Student: How does a nanobody grip a site that mixes oily side chains with charged ones? This one, on an anti-sigma factor antagonist from Planctomycetota, has a helix bearing tryptophan and methionine, with arginines and aspartates close by.

Tutor: It has to cover the nonpolar surface while leaving polar groups with partners or access to water. The structures and outcomes we discuss are all model predictions, unchecked by experiment.

Student: The target sequence is: MTIATAHCFYVERVRDVTVVCFTVNGLDEDNYEAVSEELLEFVTLVTANGPAQVVVELSPIRRIDELGVAMLHALHDSIAEAGGTTIFCRLSPVVSSAIREAGLLSTFDIRNTRGDAMWSF

The starting nanobody is: EVQLLESGGGLVQPGGSLRLSCAASGRDFSTYKIGWFRQAPGKGREFVATINGGDGYTYYGDSVKGRFTISRDNSKNTAYLQMNSLRAEDTAVYYCAARDTDRTPGRIGRGKDYWGQGTQVTVSS

Here is the predicted structure of the unmutated complex.
């Protein structure tokens, strides 16, 4: 059973791909501590048996600050360090702009929809 | 490498059905993931559906789930898209695509895509 009824996101398994679906509308200093803790637990679990294939849906996220971008960056890097791949999808213009301002557009693999992301896996 | 040729497009009334075909030539079709994408005027290309090589697992875009069915016949090197309950919003050029799915580790997300020329589907009110 997941205690991760923790309320920041839920996880779907689609064959060998894990999809992270946020339930909050922002990633910022207001929820940084809770989201980071849950993402750390997620990374530990999903990489336990080797490289992970992860899709992160960002459609609920309507606001984000530099801490929020840092959380996504840390998630991406942690998955990559374990040999996995992360694809982000369904970004709002606000999230896209924040990622651009952080210089991460060339680092993140960004797609329009979950289906576009799943096509790559 | 593989070459793809779509067929079966045309004009249909709302609520109608069409079946698209994607004939593949070249390499062993059975190992390729096959996908359908579409592009309406003034829009970017949209994912429609995909079917894996090997196990035949299917995945659908939200806008077509429940109405469209992707399938494949490896003995004929052909994939199909059965489109039911068609709506005006389904009007688009439909493209078949292929990607080699047996190489997911190590370069996940880095396959080469092969594309067909597209076939027009028009749902007129």
């Amino acid at each position: 059973m997941t205690i991760a009824t923790a309320h920041c996101f839920y996880v779907e398994r689609v064959r060998d791909v894990t999809v992270v679906c946020f339930t909050v509308n922002g990633l910022d200093e207001d929820n940084y501590e809770a989201v980071s803790e849950e993402l750390l637990e997620f990374v530990t679990l999903v990489t336990a048996n080797g490289p992970a294939q992860v899709v992160v849906e960002l459609s609920p996220i309507r606001r984000i600050d530099e801490l929020g971008v840092a959380m996504l960056h840390a998630l991406h890097d942690s998955i990559a360090e374990a040999g996995g791949t992360t694809i982000f999808c369904r970004l709002s213009p606000v999230v896209s702009s924040a990622i651009r301002e952080a210089g991460l557009l060339s680092t993140f693999d960004i797609r329009n929809t979950r289906g576009d992301a799943m096509w790559s896996f | 490498e593989v070459q793809l040729l779509e067929s079966g497009g045309g004009l249909v009334q709302p609520g109608g059905s069409l079946r698209l075909s994607c004939a593949a030539s070249g390499r062993d079709f059975s190992t390729y993931k096959i996908g359908w994408f579409r592009q309406a005027p003034g829009k970017g290309r949209e994912f429609v559906a995909t079917i894996n090589g090997g196990d035949g697992y299917t995945y659908y875009g939200d806008s077509v789930k429940g109405r469209f069915t992707i399938s494949r016949d490896n003995s004929k090197n052909t994939a199909y898209l059965q489109m039911n309950s068609l709506r005006a919003e389904d009007t688009a050029v439909y493209y078949c695509a292929a990607r080699d799915t047996d190489r997911t580790p190590g370069r996940i997300g880095r396959g080469k895509d092969y594309w067909g020329q597209g076939t027009q589907v028009t749902v007129s009110s």

Numbering runs sequentially along each chain, with no antibody scheme. Where do they meet?

Tutor: The target's helical W119 is surrounded by binder residues K33, F37, T50, A97, R99 and D113. The binder's CDR2 loop covers target V14 and R15, while CDR3 reaches a neighboring strand and the terminal F121. We compare each mutant with the template, meaning the best design so far.

Student: What does G35→A do in the binder's CDR1?

Tutor: It underperforms badly in silico. G35 only grazes target W119, yet with alanine there is no reliable binding pose. Glycine's lack of a side chain may leave room that the indole ring needs.

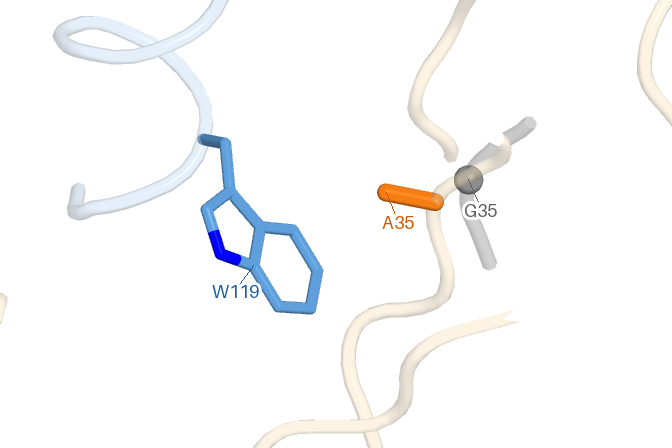
G35→A beside target W119, with the old side chain gray, the new one orange and target residues blue. Dashes in these pictures mark polar contacts in a single prediction; some don't hold up in repeat predictions, and the text doesn't count them.

Student: What about D55→I in CDR2 with R99→K in CDR3?

Tutor: The pair underperforms by a wide margin in silico. D55 forms a salt bridge with target R15, and R99 rests against target W119 and S120. Isoleucine cannot pair with a charge, and lysine lacks arginine's flat guanidinium group. Either could explain why the mutant finds no convincing placement.

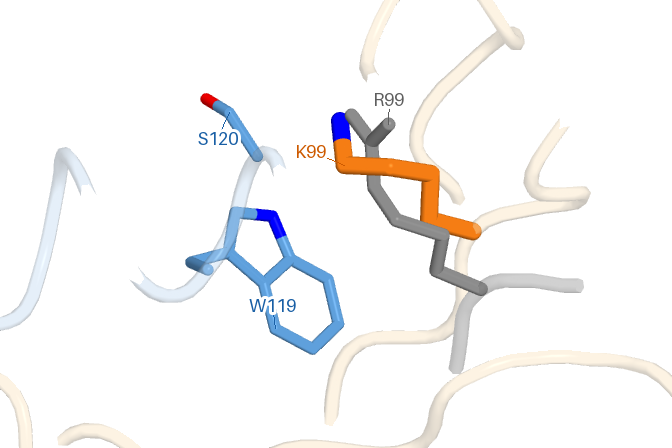
R99→K with target W119 and S120.

Student: And G35→L together with Y59→D in CDR2?

Tutor: In silico, this falls far below the template. Leucine adds bulk near target W119, while aspartate replaces a ring lying against target V14, R114 and M118 with a short, charged group. The pose becomes uncertain, and crowding and lost packing are both plausible causes.

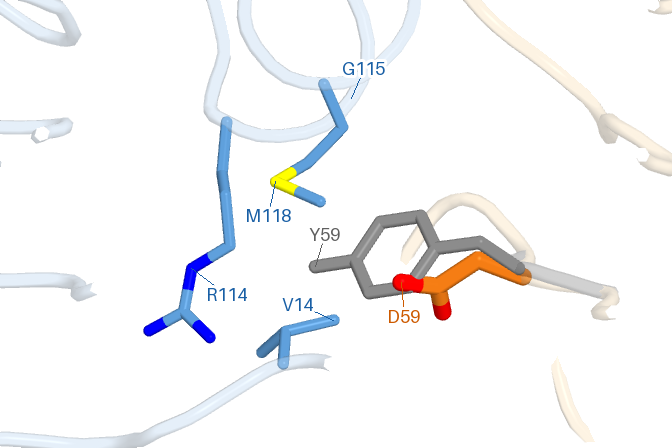
Y59→D, overlaid on the template's pose, with target V14, R114, G115 and M118.

Student: How does K33→I in CDR1 fare with D55→W?

Tutor: It heavily underperforms in silico, with no dependable pose. K33 lies along target W119 and hydrogen-bonds to the backbone of M118 and W119. Isoleucine offers nonpolar surface but no side-chain donor. Tryptophan also removes the charge facing target R15, so the blame cannot be divided.

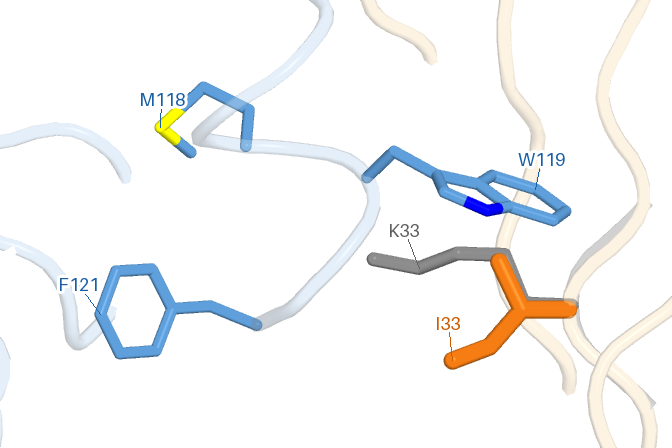
K33→I, overlaid on the template's pose, with target M118, W119 and F121.

Student: What happens with G35→L alone?

Tutor: It underperforms sharply in silico. Glycine's light touch on target W119 gives way to an unresolved interface, probably through crowding. Leucine is therefore enough to do the damage, and the earlier pair says little about Y59→D.

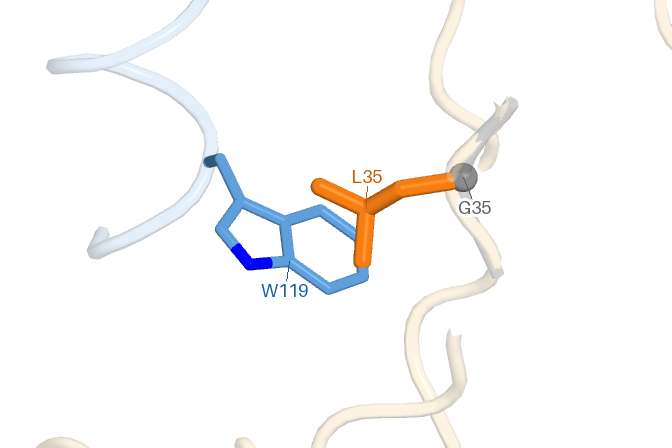
G35→L, overlaid on the template's pose, near target W119.

Student: Suppose K33→L comes with Y57→Q in CDR2?

Tutor: That mutant underperforms severely in silico and has no trustworthy pose. Leucine cannot supply lysine's hydrogen bonds to the target backbone, and glutamine removes the ring covering target V14 and R15. Both losses may matter.

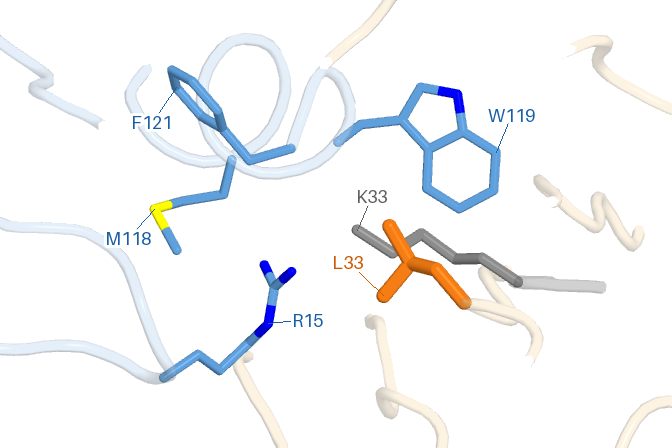
K33→L with target R15, M118, W119 and F121.

Student: What about A97→I at the base of CDR3?

Tutor: It does far worse than the template in silico. A97 touches target W119 with just a methyl group, and with branched isoleucine the complex is no longer placed reliably. I infer that the space is already filled, so extra hydrophobic bulk gets in the way.

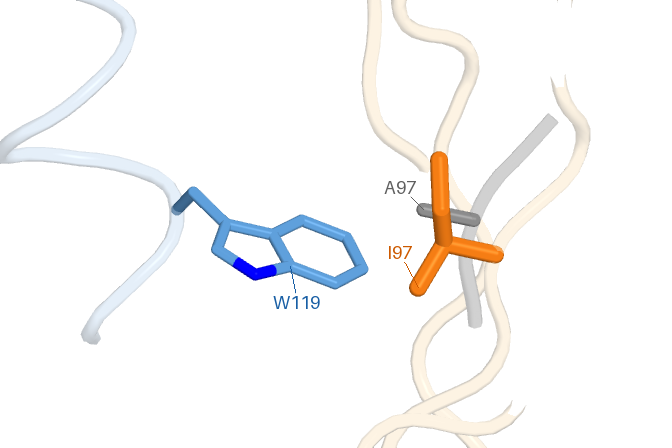
A97→I beside target W119.

Student: And Y57→F?

Tutor: It outperforms in silico and becomes the template. Phenylalanine lies against target V14 and R15 just as tyrosine does, so the contacts don't explain the gain. Perhaps the ring does the useful work, and dropping the hydroxyl avoids partly burying a polar group.

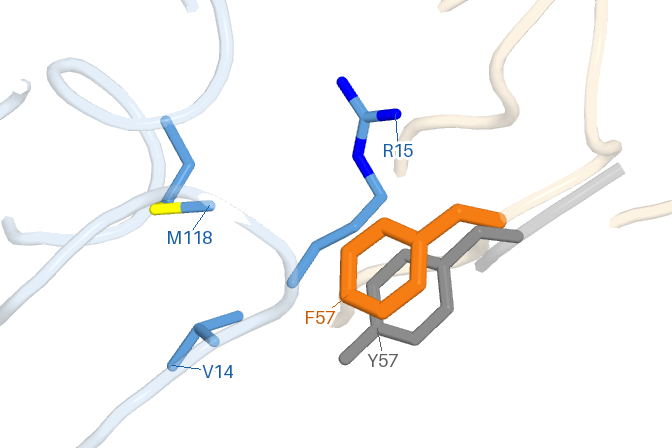
Y57→F with target V14, R15 and M118.

Student: From there, what do K33→M and F57→Q do?

Tutor: Together they underperform greatly in silico, and no clear pose emerges. Methionine resembles lysine's flexible chain but lacks the amine that bonds to the target backbone. Glutamine again takes the ring away from target V14 and R15, so neither edit is isolated.

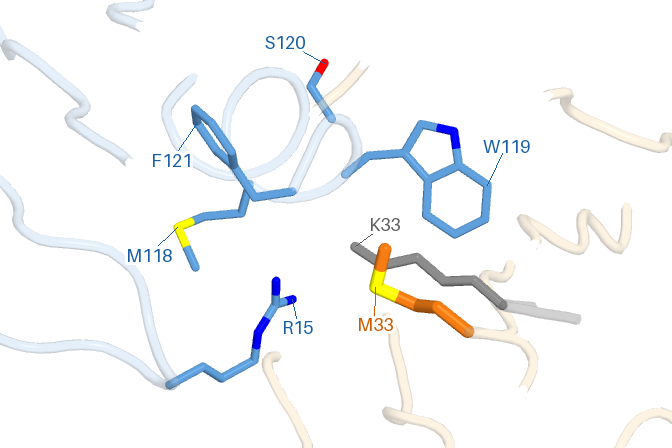
K33→M with target R15, M118, W119, S120 and F121.

Student: What about T104→P and D113→P, both in CDR3?

Tutor: This mutant outperforms in silico, and both edits carry forward. Binder position 104 has no persistent target contact before or after. P113 gives up aspartate's hydrogen bond to target W119 but still leans on it. Elsewhere, binder F47 gains contact with W119, and the backbone of binder G106 hydrogen-bonds with target T85. Binder T50 leaves W119, and binder I108 leaves target Q53. The prolines may steady a favorable loop shape, though neither can take the credit alone.

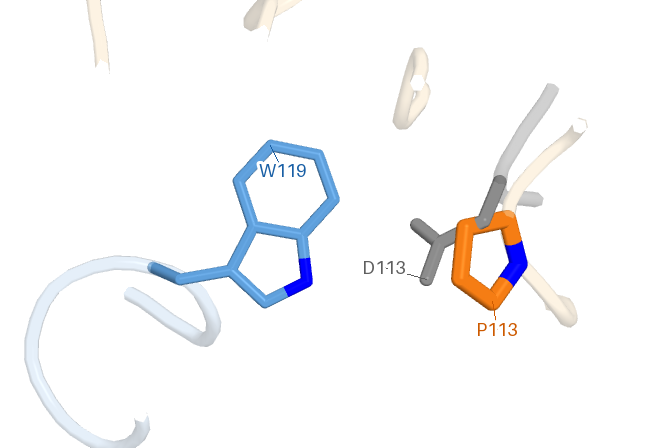
D113→P beside target W119.

Student: How about D55→E with G106→F in CDR3?

Tutor: The result underperforms substantially in silico. E55 keeps the salt bridge to target R15, but F106 loses glycine's backbone bonds with target T85 and finds no lasting contact. Binder R103 also loses a hydrogen bond to the backbone of target F121, and I108 slips off target S120. That points toward a disturbed CDR3, although a cost from glutamate remains possible.

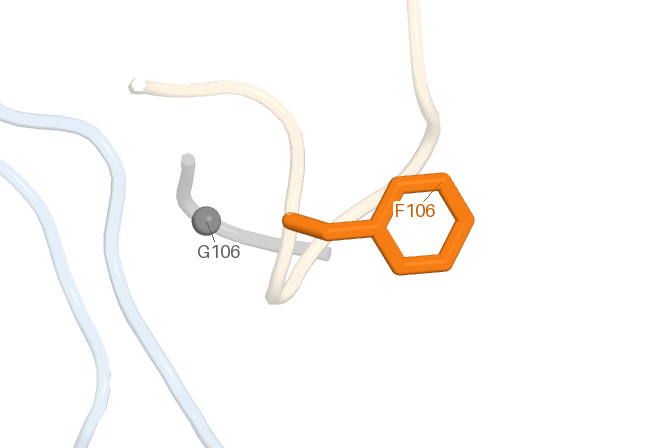
G106→F, with the template overlaid on the mutant's pose and no target residue near enough to draw.

Student: And Y59→Q with G106→A?

Tutor: In silico it underperforms markedly, without a credible pose. Y59 spans target V14, R114, G115 and M118, a patch glutamine would probably cover less well. Alanine may restrict the backbone shape that lets G106 meet target T85. Either edit could be responsible.

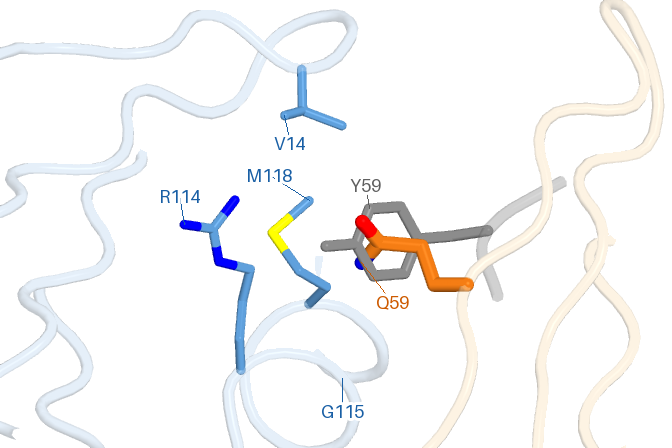
Y59→Q with target V14, R114, G115 and M118.

Student: What comes of D55→L plus I108→T in CDR3?

Tutor: They drop far below the template in silico. Leucine cannot form the salt bridge with target R15, and threonine is smaller and more polar than the isoleucine nestled against target S120 and F121. The placement turns unreliable, perhaps from losing both holds.

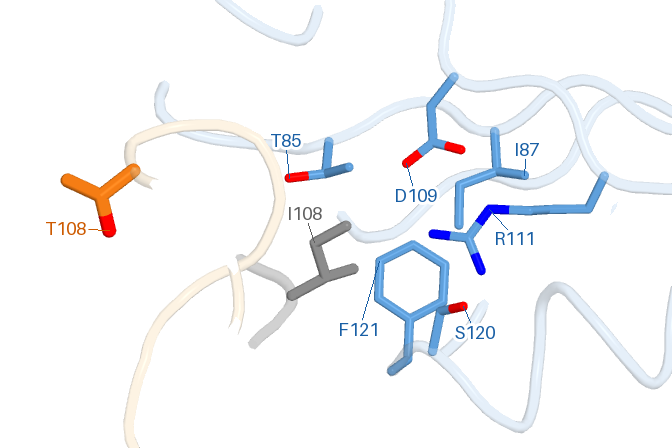
I108→T, overlaid on the template's pose, with target T85, I87, D109, R111, S120 and F121.

Student: What does G35→S do?

Tutor: Serine underperforms by a large margin in silico, leaving no well-defined pose where glycine brushes target W119. With alanine and leucine failing too, the likely issue is having any side chain there, whether through crowding or an altered backbone.

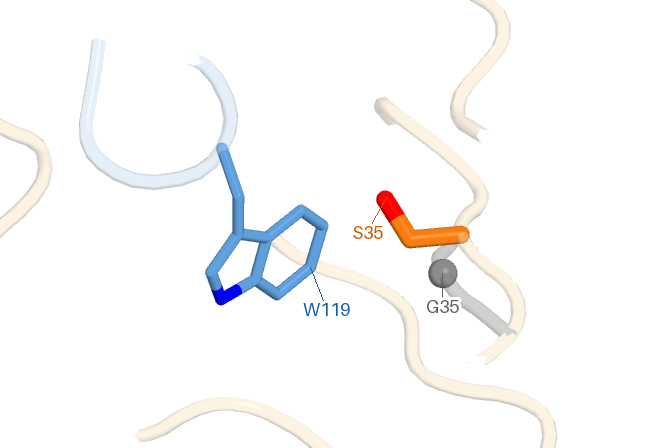
G35→S beside target W119.

Student: And R107→Q with G109→R in the binder's CDR3?

Tutor: The pair outperforms in silico and gives the new template. R107 only skims target Q53, G83, T85 and F121, whereas Q107 hydrogen-bonds to the backbone of G83. G109 hardly meets target S120, but R109 makes a backbone-to-backbone hydrogen bond with it, bonds to the backbone of F121 and lies against that residue. Binder R103 also gains a salt bridge with target D16. Firmer contacts seem to replace glancing ones, though each edit's share is unknown.

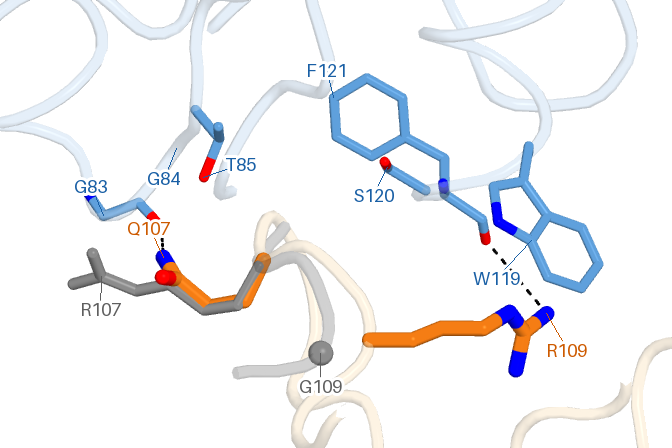
R107→Q and G109→R with target G83, G84, T85, W119, S120 and F121.

Student: What about R99→S with I108→P?

Tutor: It roughly ties in silico, so the template stays. S99 still touches target W119, and P108 keeps isoleucine's contacts with target S120 and F121 while adding T85. Binder K33 regains a hydrogen bond to W119's backbone and T50 returns to that residue, but binder R109 stops packing against F121. Gains and losses may cancel. In this setting, neither R99 nor I108 is indispensable.

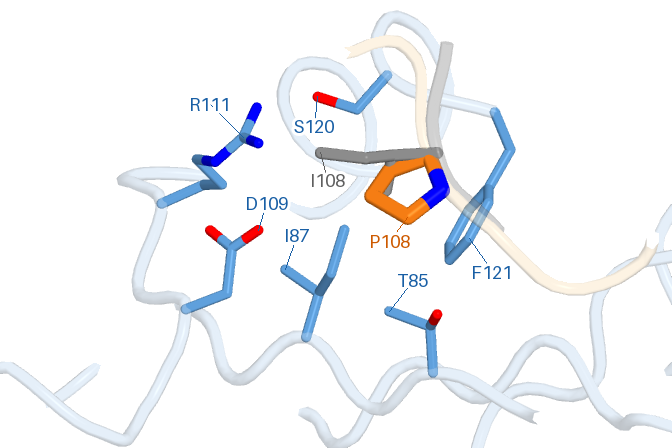
I108→P with target T85, I87, D109, R111, S120 and F121.

Student: And F57→R with R109→K?

Tutor: That combination underperforms steeply in silico, and the pose is in doubt. Arginine replaces the ring over target V14 and R15, bringing a like charge near R15. Lysine keeps the charge of binder R109 but may not reproduce its fit against target S120 and F121. The effects cannot be separated.

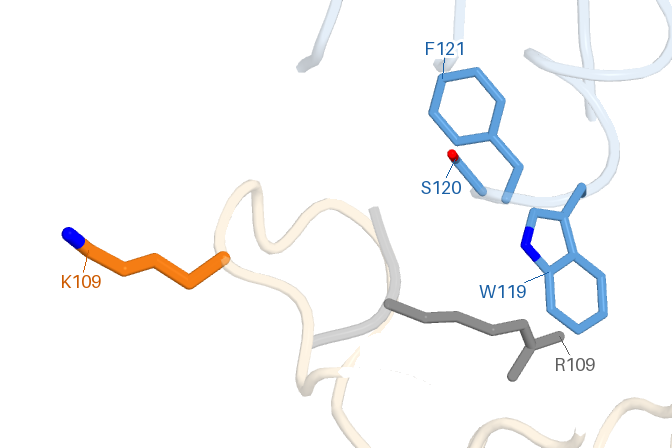
R109→K, overlaid on the template's pose, with target W119, S120 and F121.

Student: Which design is best overall?

Tutor: The one carrying Y57→F, T104→P, R107→Q, G109→R and D113→P. It far outperforms the start in silico, with a confidently predicted interface.

Its sequence is: EVQLLESGGGLVQPGGSLRLSCAASGRDFSTYKIGWFRQAPGKGREFVATINGGDGFTYYGDSVKGRFTISRDNSKNTAYLQMNSLRAEDTAVYYCAARDTDRPPGQIRRGKPYWGQGTQVTVSS

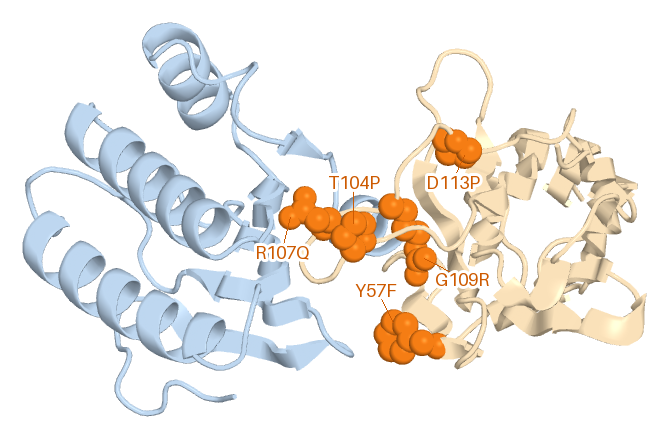
The final complex, with the target pale blue, the binder pale orange and side chains that differ from the start as orange spheres.

Student: So what does this target want from a binder?

Tutor: The predictions favor a snug pocket for target W119, lined by binder K33, F37, F47, A97, R99 and P113, with glycine at 35 and no added bulk at 97. They favor aromatic rings at binder 57 and 59 over target V14 and its neighbors, with phenylalanine preferred to tyrosine at 57. In CDR3, they favor the paired prolines, G106 against target T85, Q107 bonding to target G83, and R109 along target S120 and F121, with isoleucine or proline packing at 108.

They also favor keeping a hydrogen-bond donor at binder 33 and an acid at 55 facing target R15, although those positions, like 59 and 106, change only in paired edits. Above all, they argue against crowding W119, and more tentatively against trading polar anchors for hydrophobic side chains or the CDR2 rings for polar ones.